# Mutations in a nanobody designed against ribosomal protein L30e

The nanobody covers a surface of 50S ribosomal protein L30e, from Candidatus Thermoplasmatota, formed by two short helical stretches, the edge of a strand and the adjoining loops. All structures and changes in binding described here come from a model that evaluates predicted interfaces, not from measurement.

Target sequence: MEEQELLRELRRAAESGRITIGLRTTRKALKRGELRLIIAASNCPDEELISKEEIEGVKVIRVSRRNTDLGAFIGKPFPVSVVGIVDPGNSKILQVAGVS

Starting nanobody sequence: QVQLVESGGGLVQAGGSLRLSCAVSGRISSNYLMGWFRQAPGKEREFVAGISLSDGRTYVADSAKGRFTISRDNAKNSVYLQMDSLKPEDTALYYCAAFNPYYSNPEDPEDDIDYWGQGTQVTVSS

Predicted starting complex, target first:
Amino acid sequence: MEEQELLRELRRAAESGRITIGLRTTRKALKRGELRLIIAASNCPDEELISKEEIEGVKVIRVSRRNTDLGAFIGKPFPVSVVGIVDPGNSKILQVAGVS
Amino acid sequence: QVQLVESGGGLVQAGGSLRLSCAVSGRISSNYLMGWFRQAPGKEREFVAGISLSDGRTYVADSAKGRFTISRDNAKNSVYLQMDSLKPEDTALYYCAAFNPYYSNPEDPEDDIDYWGQGTQVTVSS
């Protein structure tokens, strides 16, 4: 999996689909069964997100970008530590992440 | 207990400047951002600028880049927003806030921001 491609597709998912930002809204979506993928910044402090490849059936990918870079990459003017994919939109993010 | 108290709002003509202050009582963890949100009538509250309490890195929304500068004075336990080249569309209630970017979504601030001030009004007349 090429991280640069994953991040480009994440930008497309943010623009054309639906994502969650931050642990609180991401965990709410996880409980509702709405998430297809979780992406965590390299400096994410959550023990579970930094140690597991999957949470409740949802794949977790930790990228090498810090929260400030991840935020900028998805077009946000603030740092972002955790993103959940609800609707990939026009992106190929689920394919790139190896999610069926 | 953490309290955030804003000051420095007011009425100013377009092109003018204002400096907002946010005094902090209590202790906020160094892994937090402190910053400013604003809410114009009929609009959702939006992020304006923030500063990291751990390394001092600043973040400014596109609508304010080049015009607004955020800064911190640790000795006074305060955060400031210098607002230059003000436009009528900057008219809003400005809130000081503190949040941990791991937990919070600044684009859904009503339920997700840890600490809020009560707001200070900025009105920019043409």

Numbering runs sequentially along each chain and follows no antibody scheme. At the start, the binder's CDR3 lies along target Ile21, Leu23, Arg24 and Pro45, while CDR2 meets Thr68. Framework and CDR residues together cover the target loop from Lys76 to Pro79. Each candidate is made from, and compared with, the current lead, which is initially the starting design.

## 1. Tyr102→Leu

Tyr102→Leu, in CDR3, ranks better and becomes the current lead. The tyrosine lies against target Leu23, Cys44 to Asp46, Ser81 and Val82, with a hydrogen bond to Asp46 and a main-chain one to Leu23. The smaller leucine touches Pro45 and Asn67 and bonds through its backbone to Ser81, while binder Tyr103 gains contact with Pro45. Since leucine touches less of the target, the predicted gain may come from how the loop settles.

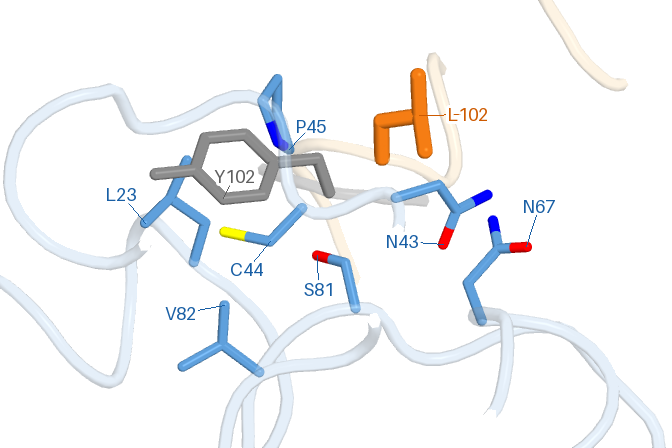
Tyr102→Leu near target Leu23, Pro45, Asn67 and Ser81, with the old side chain in gray, the new one in orange and target residues in blue. The close-ups each come from a single predicted structure, whose polar contacts are dashed; the text goes by what most predictions agree on, which may be fewer bonds.

## 2. Ser104→Asn, Glu110→Ser, Ile113→Leu

Predicted affinity rises with Ser104→Asn, Glu110→Ser and Ile113→Leu, and all three CDR3 mutations are carried forward. Ser104 hydrogen-bonds to target Arg24, whereas asparagine only grazes that area. Ser110 gives up the glutamate's links to target Lys28 and Arg32, and position 113 loses a faint contact with Arg24. The additions lie elsewhere: binder Tyr59 hydrogen-bonds to Thr68, Phe99 meets Phe78 and Leu33 meets Pro79. No single mutation can be credited.

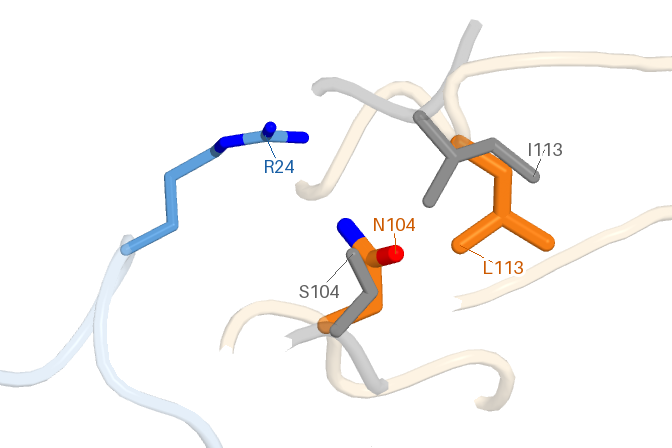
Ser104→Asn and Ile113→Leu, shown with target Arg24.

## 3. Arg57→Ser

Arg57→Ser, in CDR2, is strongly disfavored by the calculation and is dropped. The long arginine rests against target Thr68, but serine makes no lasting contact. The neighboring hydrogen bond from binder Tyr59 to Thr68 also disappears, as does the lead's main-chain bond between binder Pro101 and target Ser81. Arginine's reach probably helps seat this side of the nanobody.

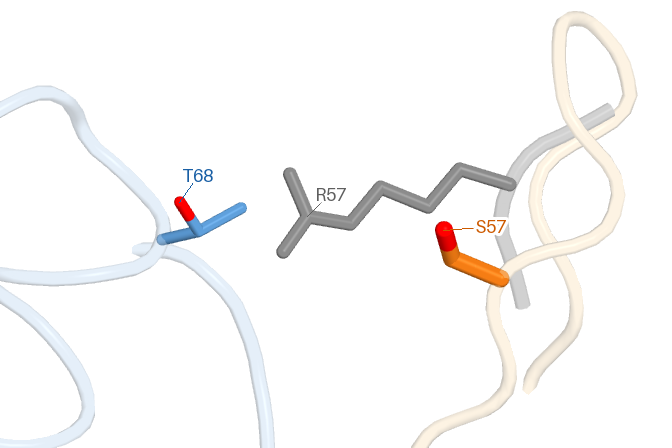
Arg57→Ser, shown with target Thr68.

## 4. Asp114→Ala

Asp114→Ala, late in CDR3, brings a large predicted loss, so the lead is unchanged. Aspartate forms a salt bridge with target Arg24, which the small, uncharged alanine cannot replace. Main-chain bonds from binder Pro101 to Ser81 and from Leu102 to Leu23 go as well, suggesting that in this lead the charge pair helps position the loop.

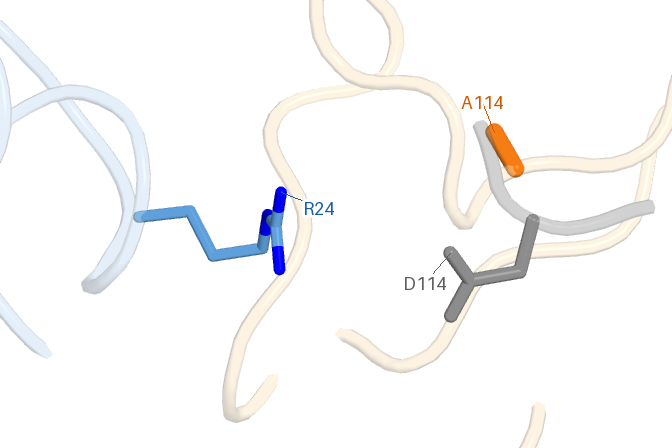
Asp114→Ala, shown with target Arg24.

## 5. Glu107→Asp

Glu107→Asp is predicted to be beneficial and joins the current lead. Both acids at this CDR3 position form a salt bridge with target Lys76 and lie against Phe78. Aspartate is shorter by one methylene and might hold the same charge pair with less flexibility to lose, but the contacts themselves do not explain the difference.

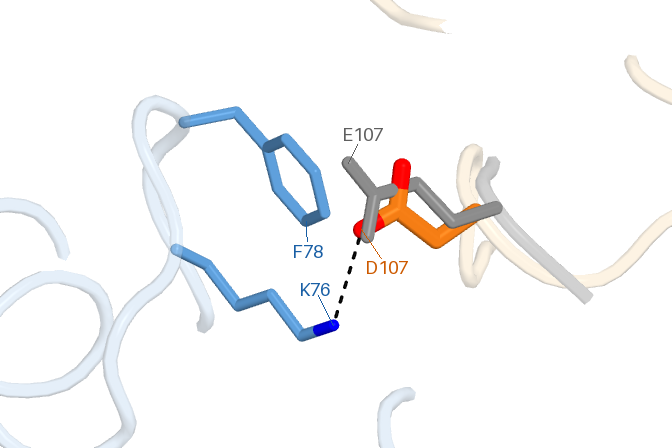
Glu107→Asp, shown with target Lys76 and Phe78.

## 6. Asn104→Ser

Asn104→Ser, which restores the starting residue, ranks much worse and is not kept. Asparagine only brushes target Ile21, Gly22 and Arg24, yet with serine the model cannot place the nanobody reliably. Such light contacts do not account for the result. Asparagine may support the shape of CDR3 in this particular sequence.

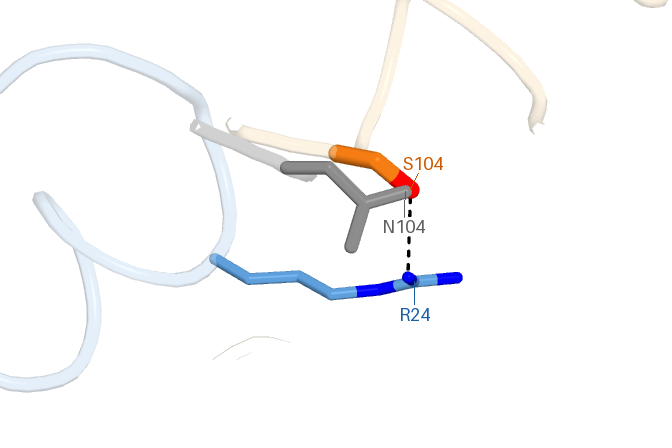
Asn104→Ser, shown with target Arg24.

## 7. Leu102→Tyr

With the reversion Leu102→Tyr, predicted affinity falls sharply, and leucine stays. Here leucine touches target Leu23, Pro45, Asp46 and Ser81. Tyrosine keeps these contacts, extends to Cys44 and Val82, and hydrogen-bonds to Asp46. However, the binder loses its Tyr59–Thr68 and Pro101–Ser81 hydrogen bonds and the contact between Phe99 and target Phe78. With these neighbors, the larger ring seems to fit at the expense of the wider interface.

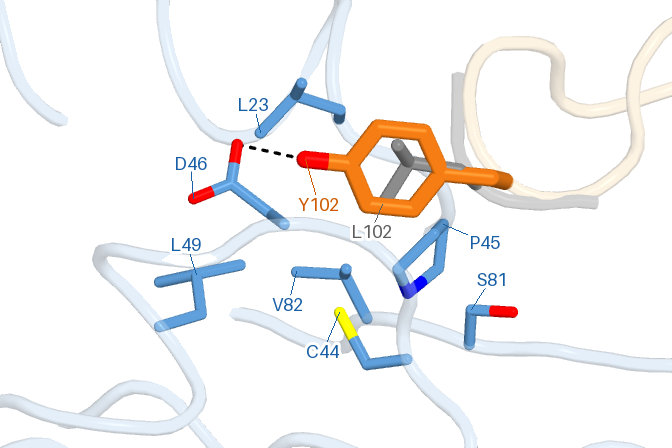
Leu102→Tyr, shown with target Leu23, Cys44, Pro45, Asp46, Ser81 and Val82.

## 8. Tyr103→Ile

Tyr103→Ile is predicted to be highly deleterious and is set aside. Both residues make main-chain hydrogen bonds to target Leu23 and Arg24, but tyrosine lies against Leu23, whereas isoleucine turns to Arg24. The binder contacts lost in candidate 7 vanish again. The flat ring probably covers the nonpolar leucine in a way that a shorter, branched side chain cannot.

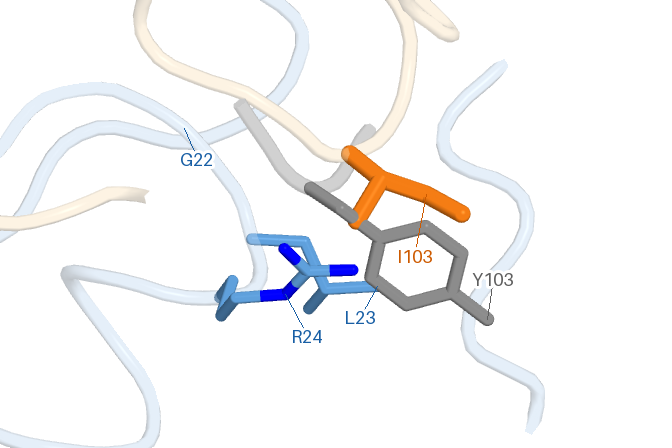
Tyr103→Ile, shown with target Gly22, Leu23 and Arg24.

## 9. Pro101→Tyr, Tyr103→Phe, Asp111→Ala

The combination of Pro101→Tyr, Tyr103→Phe and Asp111→Ala ranks far worse and is discarded. No dependable binding geometry emerges. In the lead, Pro101 touches target Pro79 and bonds to the Ser81 backbone, Tyr103 covers Leu23, and Asp111 forms a salt bridge with Arg24. Added bulk at 101, the missing hydroxyl at 103 or the lost charge at 111 could each contribute.

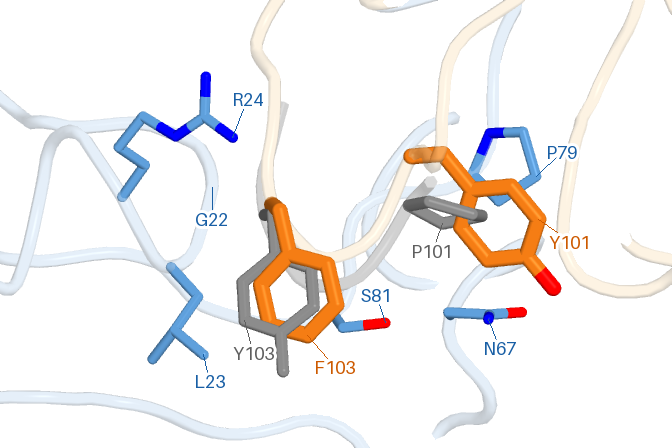
Tyr103→Phe and Pro101→Tyr, shown with target Leu23, Arg24, Asn67, Pro79 and Ser81.

## 10. Pro106→Arg, Asp107→Tyr, Asp114→Tyr

The calculation heavily disfavors Pro106→Arg with Asp107→Tyr and Asp114→Tyr, leaving the lead in place. The modelled complex is too uncertain for new contacts to be assigned. The mutations remove a proline that rests on target Phe78 and the acids paired with Lys76 and Arg24. A bulkier, more positive CDR3 plausibly suits this basic patch poorly.

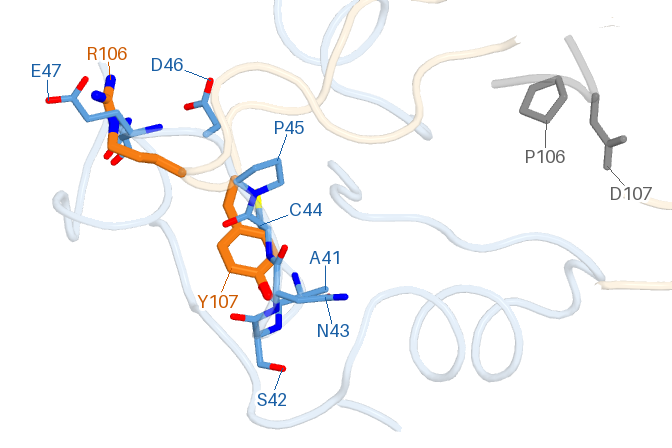
Asp107→Tyr and Pro106→Arg, with the variant laid onto the earlier design's pose and target Ala41 to Glu48 drawn.

## 11. Asn104→Glu, Asn105→Met, Asp112→Leu, Asp114→Trp

A large predicted loss follows Asn104→Glu, Asn105→Met, Asp112→Leu and Asp114→Trp, and none is retained. The model finds no convincing arrangement. In the lead, both asparagines sit by target Ile21, Asp112 skims Arg24 and Asp114 pairs with it. Replacing these acids with hydrophobic residues may deprive the arginine of partners, although the four effects cannot be separated.

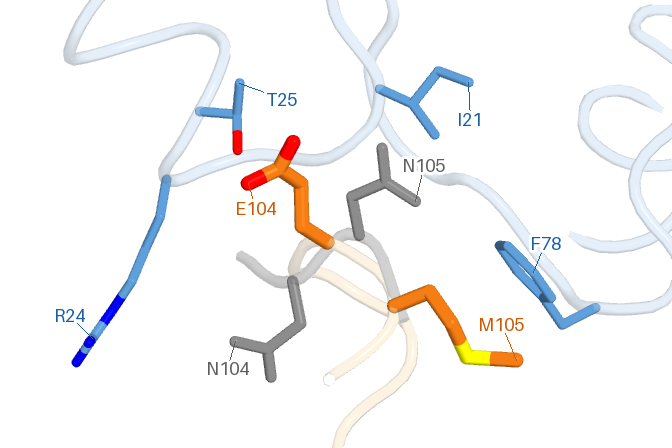
Asn104→Glu and Asn105→Met, shown with target Ile21, Arg24, Thr25 and Phe78.

## 12. Phe99→Ile, Asp108→Asn, Asp114→Ala

Predicted affinity falls steeply with Phe99→Ile, Asp108→Asn and Asp114→Ala, which are all dropped. The nanobody's position is again unresolved. The mutations remove an aromatic partner of target Phe78, an acid that lightly touches Thr25, and the Asp114 bridge to Arg24. Asp114→Ala alone is strongly disfavored in candidate 4, so this result says little about the other two.

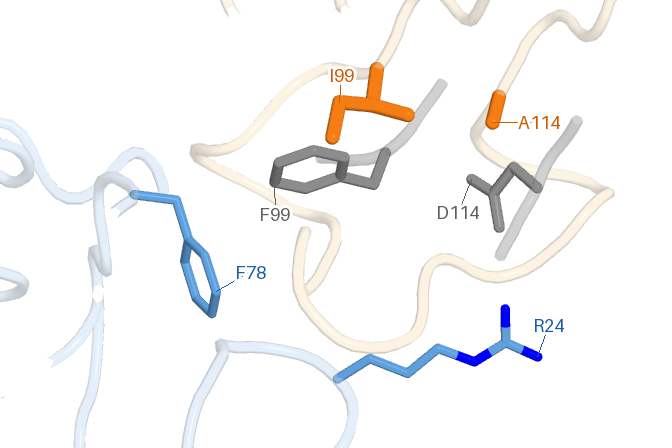
Phe99→Ile and Asp114→Ala, shown with target Arg24 and Phe78.

## 13. Tyr59→Phe, Phe99→Tyr, Tyr103→Arg, Asp112→Ser

Together, Tyr59→Phe, Phe99→Tyr, Tyr103→Arg and Asp112→Ser rank worse, and the current lead stands. In CDR2, Phe59 still touches target Thr68 and Pro79 and adds Pro77, but lacks the hydroxyl to bond with Thr68. Tyr99 has only marginal contact with Phe78. Arg103 keeps the main-chain bond to Arg24 while losing hold of Leu23, and position 112 remains peripheral. The predicted loss may be shared among several weakened contacts.

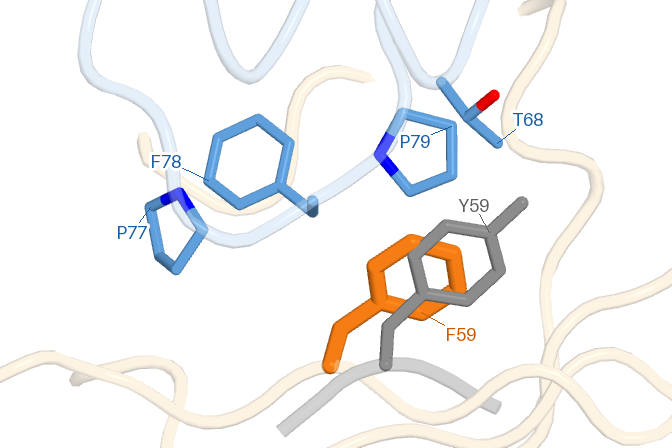
Tyr59→Phe, shown with target Thr68, Pro77, Phe78 and Pro79.

## 14. Asn104→Ala

Asn104→Ala ranks far below the current lead and is not adopted. Locally little changes: alanine still skims target Gly22 and Arg24, though no longer Ile21. Farther away, binder Tyr59, Phe99 and Pro101 lose their respective links to Thr68, Phe78 and Ser81. As in candidate 6, shrinking this residue alone appears to act indirectly, perhaps through loop conformation.

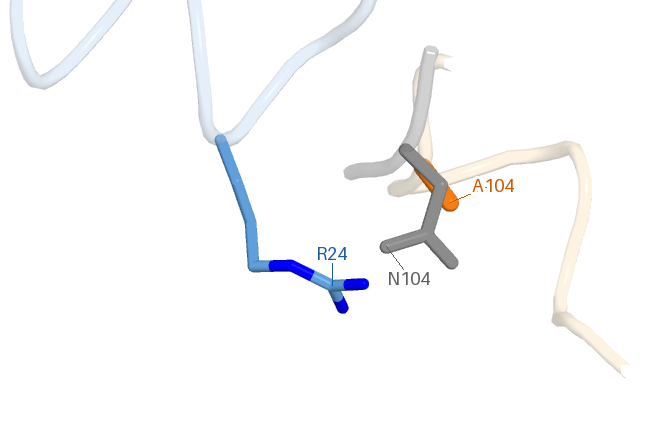
Asn104→Ala, shown with target Arg24.

## 15. Pro101→Leu, Tyr103→Ser, Asp114→Ser

Pro101→Leu, Tyr103→Ser and Asp114→Ser are jointly predicted to be very deleterious, and the lead is kept. No trustworthy placement is obtained. The candidate removes the proline beside target Pro79, the ring over Leu23 and an acid paired with Arg24. Single mutations at 103 and 114 are already costly in the model, so the leucine's own effect is unknown.

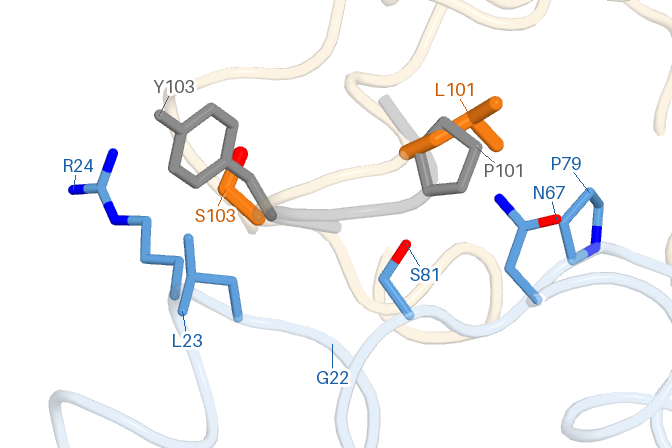
Tyr103→Ser and Pro101→Leu, shown with target Leu23, Arg24, Asn67, Pro79 and Ser81.

## 16. Asn31→Asp, Pro101→Glu, Leu102→Tyr, Asn104→Ser

Asn31→Asp, Pro101→Glu, Leu102→Tyr and Asn104→Ser give a large predicted gain, and all four are carried forward. Position 31, in CDR1, makes no persistent target contact before or after. Glu101 exchanges proline's contacts with target Pro79 and Ser81 for a hydrogen bond to Asn67, whose amide suits a carboxylate partner. Tyr102 keeps the main-chain bond to Leu23, lies against Pro45 and now supplies a backbone bond to Ser81, without reaching Cys44, Asp46 or Val82 as in candidate 7. Ser104 only brushes Ile21 and Gly22.

Binder Ser110 and Leu113 move against Arg24, while the Asp114 salt bridge and the contact between framework Ala61 and target Pro77 are lost. Both reversions are strongly disfavored alone, so their effect depends on context. Replacing the rigid proline may let the loop accommodate them, but no candidate isolates Glu101 or Asp31.

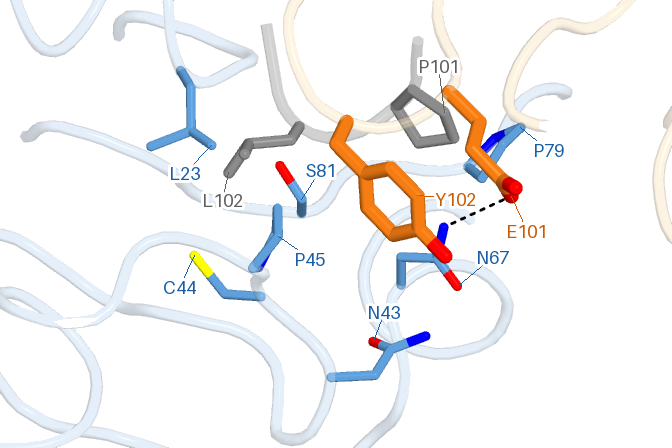
Leu102→Tyr and Pro101→Glu, shown with target Leu23, Pro45, Asn67, Pro79 and Ser81.

## The final design and what the target favors

Candidate 16 is the best design overall. It ranks far better than the start, and its interface is predicted with confidence. Its net mutations are Asn31→Asp, Pro101→Glu, Glu107→Asp, Glu110→Ser and Ile113→Leu.

Final nanobody sequence: QVQLVESGGGLVQAGGSLRLSCAVSGRISSDYLMGWFRQAPGKEREFVAGISLSDGRTYVADSAKGRFTISRDNAKNSVYLQMDSLKPEDTALYYCAAFNEYYSNPDDPSDDLDYWGQGTQVTVSS

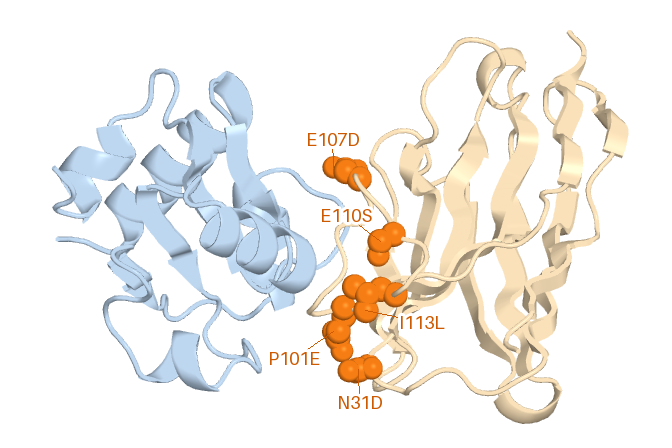
The final complex, with the target in pale blue, the binder in pale orange and side chains that differ from the start as orange spheres.

The predictions favor a CDR3 whose backbone at 102 and 103 bonds to target Leu23 and Arg24, with tyrosine at 103 covering Leu23. They favor a short acid at 107 for Lys76 and a long side chain at 57, here arginine, for Thr68. The best model also has Tyr59 hydrogen-bonded to Thr68, and nonpolar surfaces from binder Leu33, Phe47, Tyr59 and Pro106 over target Pro77 to Pro79.

Positions 101, 102 and 104 are best chosen together. With Pro101, the calculation prefers Leu102 and Asn104, whereas the top design combines Glu101, bonded to target Asn67, with Tyr102 and Ser104 alongside Asp31.

The predictions argue against shortening Arg57, giving up the ring at 103, or stripping acids from the CDR3 stretch facing target Arg24 and Lys76. Every candidate that replaces Asp114 ranks far worse, although the final model keeps that residue without its salt bridge. Extra contacts at one position also need checking, since they can come at the cost of the rest of the predicted interface.